Redesigning an antibody against bacterial TsaE

TsaE is a bacterial protein that helps make threonylcarbamoyladenosine, a modified nucleoside in tRNA. The site addressed here consisted largely of loops, bordered by parts of helices and strands. It offered several acidic side chains, stretches of accessible backbone and a few hydrophobic residues.

The target sequence was: MEIKIQSLEQIHEAAREFISAMGDNTVFALYGKMGAGKTTFVKALCEELGVSDVITSPTFAIVNEYRSDEGGELIYHFDFYRIKKLSEVYDMGYEDYFYSGALCFIEWPELVEELLPGDAVKVTIEELEDGTRKIVIND

The binder was an antibody Fv, made of heavy (VH) and light (VL) variable domains, and it started as: VH: QVQLKESGPGLVAPSQSLSITCTVSGLSISDYGFNWVRQPPGKGLEWLGMIYYLGNIRYNSTLKSRLSISKDNSKSQIFLKMNSLQTIDDARYYCVRQDTSQRILDYWGQGTLVTVSA VL: QAVVTQESALTTSPGETVTLTCRSSTGAVTKRHAANWVQEKPDHLFTGLIGATNIRIPGVPARFSGSLIGDKAALTITGAQTEDEAIYFCALVSARRTVFGGGTKLTVL

Structure prediction before any mutation:
Amino acid sequence: MEIKIQSLEQIHEAAREFISAMGDNTVFALYGKMGAGKTTFVKALCEELGVSDVITSPTFAIVNEYRSDEGGELIYHFDFYRIKKLSEVYDMGYEDYFYSGALCFIEWPELVEELLPGDAVKVTIEELEDGTRKIVIND
Amino acid sequence: QVQLKESGPGLVAPSQSLSITCTVSGLSISDYGFNWVRQPPGKGLEWLGMIYYLGNIRYNSTLKSRLSISKDNSKSQIFLKMNSLQTIDDARYYCVRQDTSQRILDYWGQGTLVTVSA
Amino acid sequence: QAVVTQESALTTSPGETVTLTCRSSTGAVTKRHAANWVQEKPDHLFTGLIGATNIRIPGVPARFSGSLIGDKAALTITGAQTEDEAIYFCALVSARRTVFGGGTKLTVL
């Protein structure tokens, strides 16, 4: 499945389309180059899921915790860009997030590829030559 | 040896609430997920919901407004509450352990029969 | 909503190999569906057999195996025994929900 974003005005429509396509999955691995718009898209996803306040984990800088206002849905947003050793991921207790049943949006999943759940959904975010963002959900 | 045992009220009046307790022996529940499943008389199985080992909960969407799942790790107990019972809710109710990383439903309780009668 | 479909009834004989199938209305059953198989015997006793498509639960006899065959999950009983006469449910297990099939009544004559 493919979603295109031609401008920032379309990002919330794209987020709603992505949410309707998530199905029964909870762990989403977001692949893409620096500056492709991964973090901006995750923010739009969280806003469309009803997050208005942010609950951050005080223990680790690489994960943010959010809770939806309406349903109390738990959401984790990871950014592994700055990890230096896989042991940092073990030390944070990554299994308690990935296998929690909460929504997980994982940036830079290639740095933790061997630790991803087998059912993690691969998502690619690519900037095209005209500046359009292309999101591909690889189920 | 791991054993799951459901205990419930047996008989419930229409429009009242159901509370069932699953008591787990032989293992700590803090490392596992637990599902609630029911079987109406002469019918198949219906999934009601589950609680993940750290407390996150998923519900059957058609029943979500009437259901509440919780647990107490210190008592090794998982709880089901269902509101506004009607005769369609007649069933044997089961708790089922789940290895959440591999999604294996390995241990089933014996079930507790619930009858909704006027 | 997915509808999970199984054969309503199958008959086999002791020593024969029998295969039960499980299909989804939404498409092919894959490893992502983490198919589980559970056995119901009198009086309403449920025993898990297979999870995650092909993982035999500890204590389950080796004659029970799980697989994917074409677009379906499958439970194979190699060398059926008279005590295998039961109702067999499949369940497709995701992170958000579990969906049970209607069950297959296996008769062993």

All structures and outcomes came from computational assessment of the interface, not from experiment. Residues are numbered sequentially along each chain rather than by an antibody scheme, and binder residues are labelled VH or VL.

In the starting model, the binder's CDR-H2 loop lay against target E95, D96 and Y99 to G101, and formed a salt bridge with target E73. CDR-H3 reached target Y99 and D119, CDR-L1 met target D119 and D139, and CDR-L3 covered the target loop from G23 to T26. In each trial, a script made one or more swaps in the working design, meaning the best design up to that point.

Trial 1. VL R32K, in CDR-L1, was predicted to be advantageous and entered the working design. The arginine had rested against target D119, hydrogen-bonded to its backbone and formed a salt bridge with target D139. Lysine preserved a positive charge beside these acids, but in this model it kept only the packing against D119. The contacts therefore did not explain the gain.

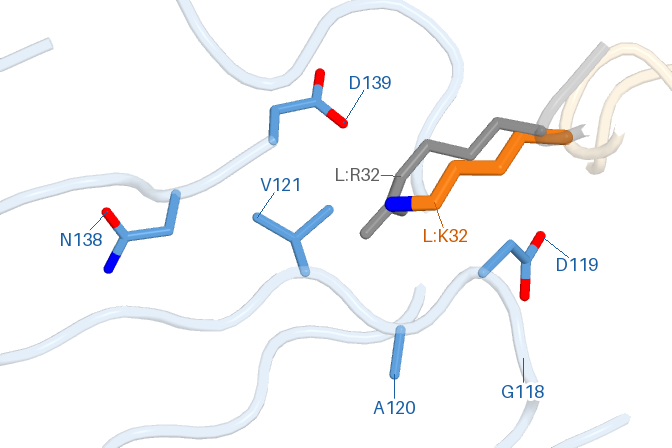
VL R32K near target D119 and D139, with the old side chain in gray, the new one in orange and target residues in blue. Here and below, any dashes link polar atoms that lie close in one sampled model; the discussion ignores those that don't recur across predictions.

Trial 2. VH N56I, in CDR-H2, left computed binding about the same and was not kept. Asparagine had hydrogen-bonded to the backbone of target G101, whereas isoleucine nestled against target L74, S100, G101 and A102. Elsewhere, VL R96 gained a salt bridge with target E73. The new contacts may have roughly repaid the lost hydrogen bond.

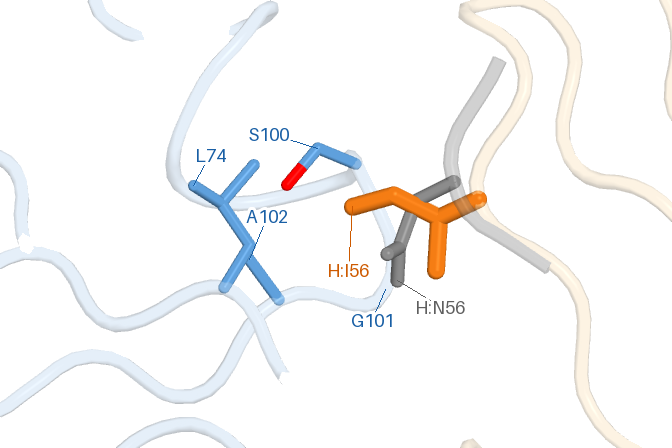
VH N56I beside target L74, S100, G101 and A102.

Trial 3. VH S101N/VL R96Q underperformed by a wide margin in silico and was discarded. In CDR-H3, asparagine lay against target Y99 as serine had. In CDR-L3, glutamine kept the arginine's contact with target D24 and its hydrogen bond to the N25 backbone, and it also touched T26. However, the bond to the target G23 backbone was gone. Losing that bond and a positive charge near an acidic loop was a plausible cause, though neither swap was tested alone.

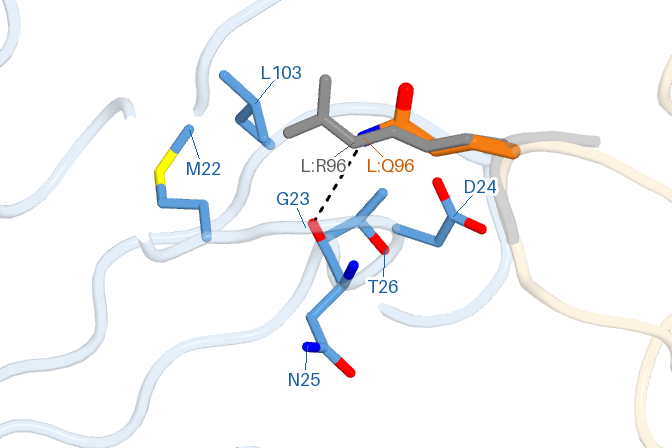
VL R96Q with target M22 to T26 and L103.

Trial 4. With VL S94I, computed binding went down sharply, so serine stayed. This small CDR-L3 residue had only grazed target D24. Isoleucine instead met target D119, and the antibody shifted on the site. CDR-H2 picked up packing against target L74, G101 and T26, but VH Y53 lost its hydrogen bond to target D96, VH L54 left that same residue, and VH S101 left target Y99. The bulkier, branched side chain probably did not fit the original arrangement.

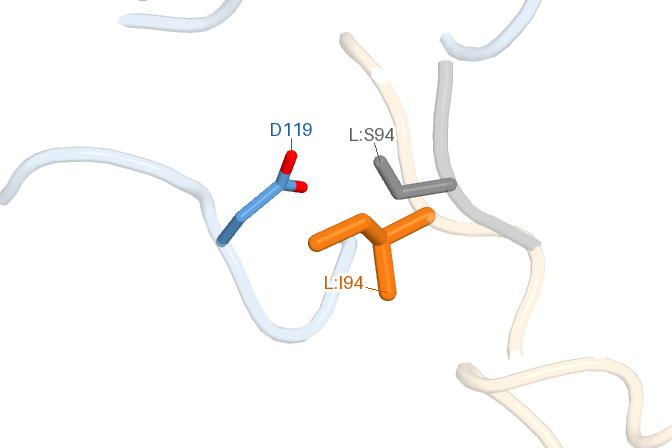
VL S94I near target D119, with the old binder laid onto the new pose.

Trial 5. The predicted effect of VH L54D/VH N56E/VL S94A/VL R97N was strongly negative, and the set was dropped. The variant could not be placed reliably on the target, so its contacts were unknown. Previously, VH L54 had touched target D96, VH N56 had bonded to the target G101 backbone, and both VL residues had met target D24, the arginine through a salt bridge. Adding acids and removing a base may have caused repulsion from this acidic surface.

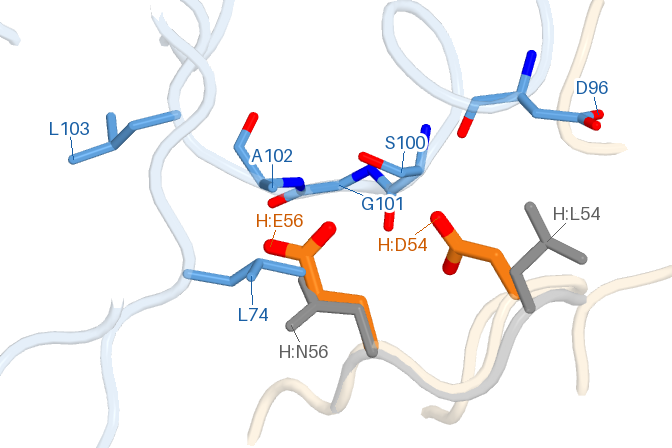
VH L54D/VH N56E near target L74, D96, S100 and G101, with the variant laid onto the earlier design's pose.

Trial 6. VH T100P/VH S101T outperformed the working design in silico, and both CDR-H3 swaps were carried forward. The contacts hardly changed: VH position 100 still only brushed target Y99, and VH position 101 still leaned on it. Proline may have stiffened the loop, and threonine's extra methyl group may have fitted the tyrosine better, but the two contributions could not be separated.

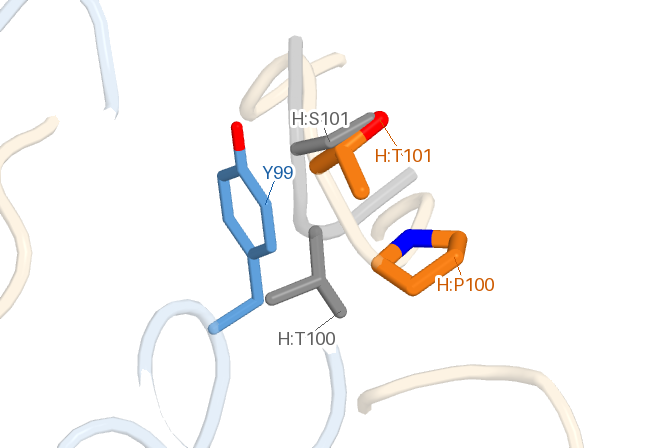
VH T100P/VH S101T beside target Y99.

Trial 7. VH L54V/VH R103Y/VL S94T/VL R96Q was predicted to be highly damaging and was set aside. No dependable model of the complex emerged. The swaps removed the arginine paired with target D119 and the arginine bonded to the backbone of target G23 and N25, while placing branched side chains where the binder had met target D96 and D24. Lost positive charge could have contributed, as could poorer fit.

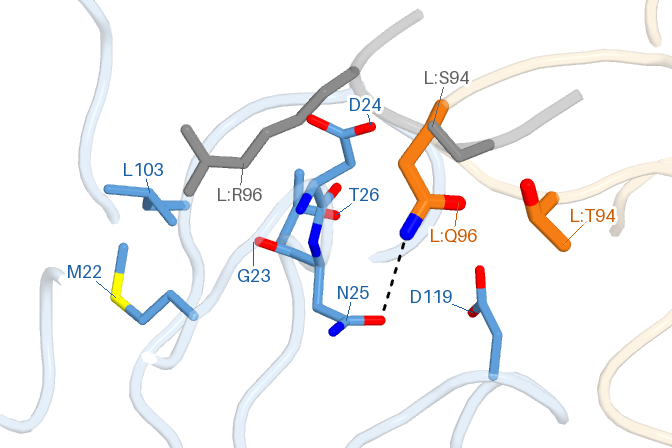
VL S94T/VL R96Q with target M22 to T26 and D119.

Trial 8. Computed binding fell steeply for VH Y53D/VH L54F/VL S94N/VL R96L, leaving the working design unchanged. This variant's position on the target was also uncertain. Aspartate replaced a tyrosine that had hydrogen-bonded to target D96, potentially setting acid against acid. Leucine's side chain could not supply the arginine's hydrogen bonds to target G23 and N25. Either change might have hurt, but no single swap could be blamed.

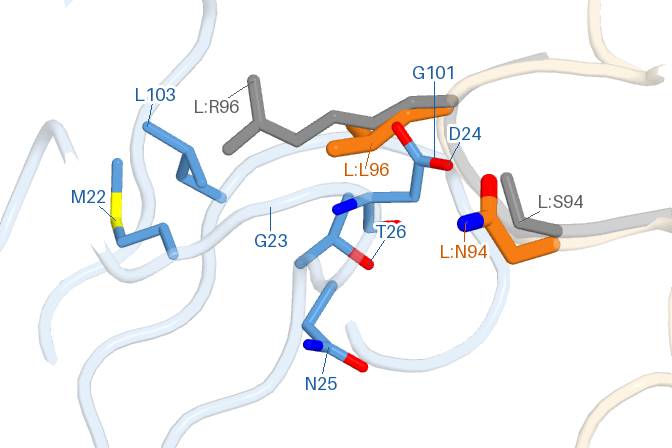
VL S94N/VL R96L near target M22 to T26, with the variant laid onto the earlier design's pose.

Trial 9. VH T101G had a negative predicted effect, and threonine was retained. Threonine had sat against target Y99, which glycine scarcely reached. This suggested that a side chain here supplied useful contact with the tyrosine, although glycine may also have loosened CDR-H3.

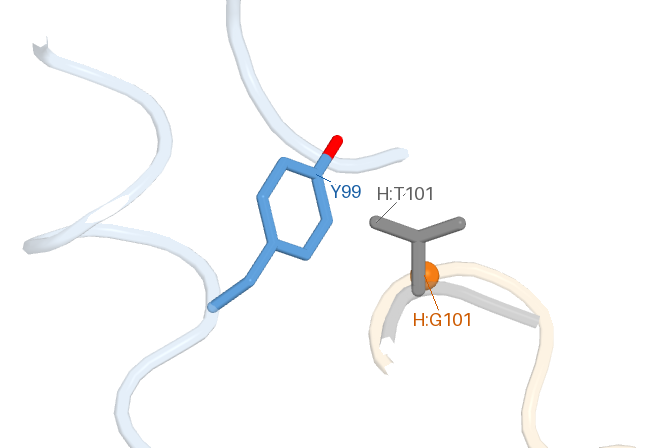
VH T101G next to target Y99.

Trial 10. VH R58Q/VH T101F/VL S94D/VL R96E greatly underperformed in silico and went no further. Without a trustworthy pose, only the old contacts offered clues. VH R58 had formed a salt bridge with target E73, and both new acids occupied positions that had faced target D24, making charge mismatch a reasonable inference. Phenylalanine might also have crowded target Y99.

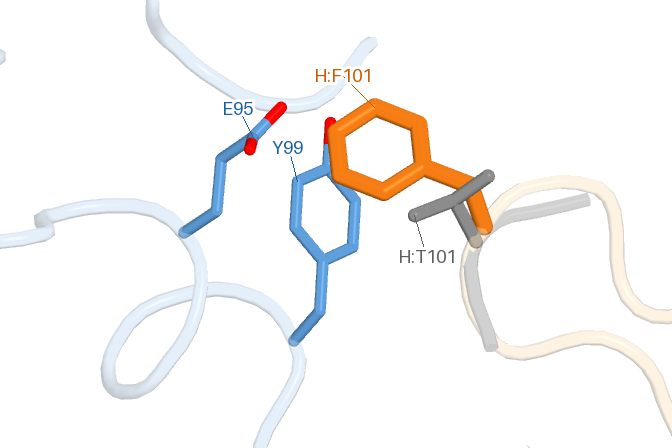
VH T101F near target E95 and Y99, with the variant laid onto the earlier design's pose.

Trial 11. VL A95S was predicted to be tolerated but brought no clear gain, so alanine remained. Serine preserved this CDR-L3 position's packing against target T26 and added a hydrogen bond to it. A hydroxyl entering an interface gives up bonds to water, which may explain why the new bond made so little difference.

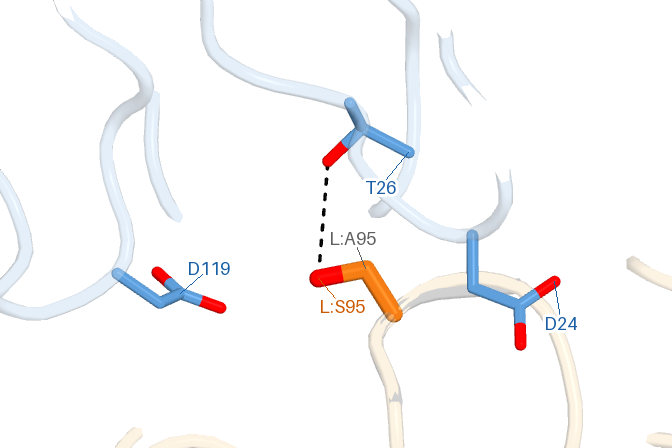
VL A95S with target D24, T26 and D119.

Trial 12. VL R96Y sent computed binding far down and was rejected. Arginine had lain against target D24 while donating hydrogen bonds to the backbone of G23 and N25 on either side. With tyrosine, the model found no convincing placement for the antibody. Because this swap came alone, it suggested that the loop favored a long, flexible, positive side chain, consistent with the losses in every earlier set that replaced VL R96.

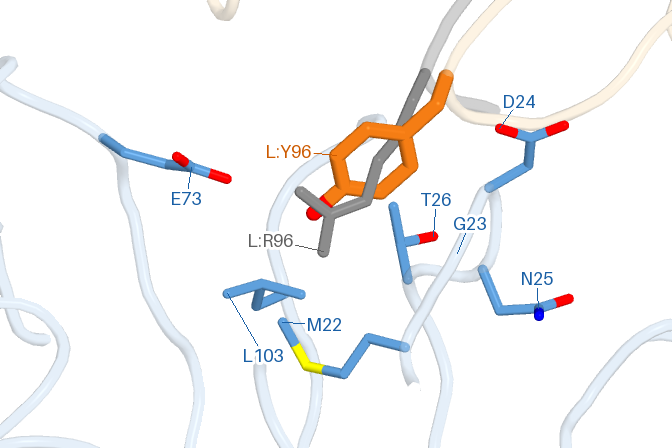
VL R96Y beside target M22 to T26 and E73.

Trial 13. For VH L54Y, the predicted effect was large and negative, and leucine stayed. Both side chains rested against target D96, so the contacts did not account for the loss. The larger, more rigid ring may have been harder to accommodate in this part of CDR-H2.

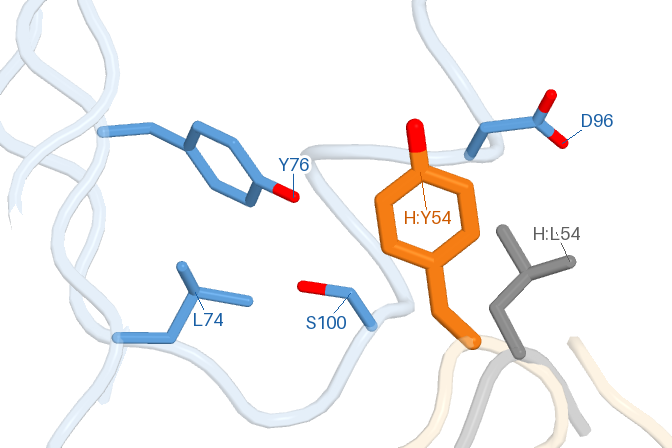
VH L54Y among target L74, Y76, D96 and S100.

Trial 14. With VH Y53F/VH N56I/VH R58K/VH R103K, computed binding went up, and this variant became the working design. VH F53 gave up tyrosine's hydrogen bond to target D96 but lay against both D96 and Y99. VH I56 traded backbone hydrogen bonds for packing against target L74, S100, G101 and A102. VH K58 kept the bond to the target G101 backbone but lost the salt bridge with E73, while VH K103 preserved the one with target D119. Meanwhile, VL R96 paired with target E73 and touched T26, releasing the G23 backbone. VH N56I alone had been neutral in trial 2, so the gain probably involved the other swaps or their combination with it.

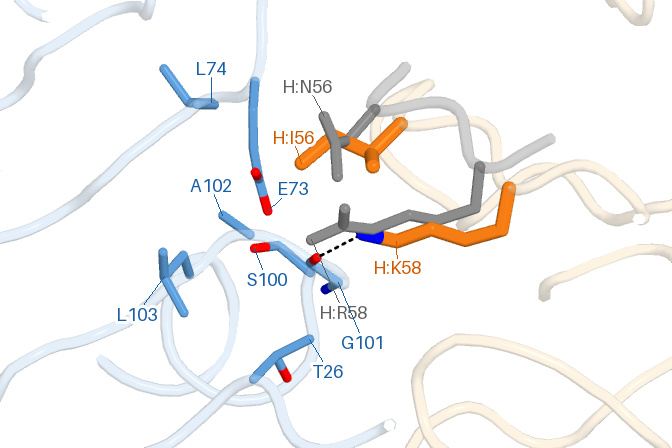
VH N56I/VH R58K with target T26, E73, L74 and S100 to L103.

Trial 15. VH Y52S/VH L54R underperformed in silico and was not adopted. The tyrosine had spread across target Y99, S100 and G101, whereas serine offered only a hydrogen bond to the S100 backbone. Arginine kept leucine's contact with target D96, added a salt bridge to it and reached S100. The new polar contacts apparently did not make up for losing the ring, the leucine or both.

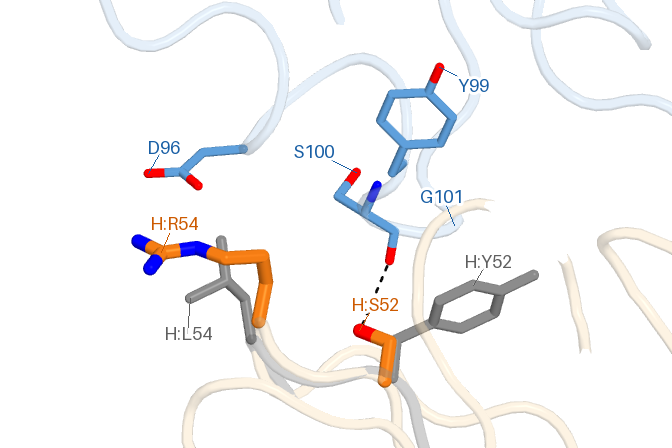
VH Y52S/VH L54R near target D96, Y99, S100 and G101.

The best design overall came from trial 14. It carried VH Y53F/N56I/R58K/T100P/S101T/R103K and VL R32K, had a confidently predicted interface, and far outperformed the starting antibody in silico.

Its sequence was: VH: QVQLKESGPGLVAPSQSLSITCTVSGLSISDYGFNWVRQPPGKGLEWLGMIYFLGIIKYNSTLKSRLSISKDNSKSQIFLKMNSLQTIDDARYYCVRQDPTQKILDYWGQGTLVTVSA VL: QAVVTQESALTTSPGETVTLTCRSSTGAVTKKHAANWVQEKPDHLFTGLIGATNIRIPGVPARFSGSLIGDKAALTITGAQTEDEAIYFCALVSARRTVFGGGTKLTVL

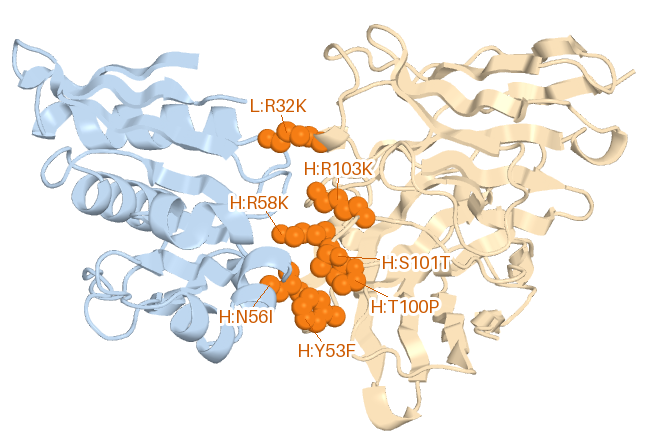
The whole final complex, with the target in pale blue, the binder in pale orange and side chains that differ from the start as orange spheres.

Taken together, the predictions favored a binder that met TsaE's acids with positive charge. The clearest case was arginine at VL 96, which engaged target D24 to T26 and E73. Alongside it, VL R97 paired with target D24, and lysines at VH 103 and VL 32 paired with target D119 and D139, respectively.

Around target L74, D96 and Y99 to A102, the predictions favored close packing: aromatic rings at VH 52 and 53, leucine at VH 54, isoleucine at VH 56, and threonine at VH 101 following a proline, with VH K58 bonding to the target backbone. Most of these choices were supported only in combination. In CDR-L3, serine suited VL 94, and either alanine or serine suited VL 95.

The models argued against a bulky residue at VL 94, tyrosine at VH 54 or VL 96, glycine at VH 101, and sets of swaps that removed positive charge or added acids. An extra hydrogen bond or salt bridge was no guarantee of better predicted binding.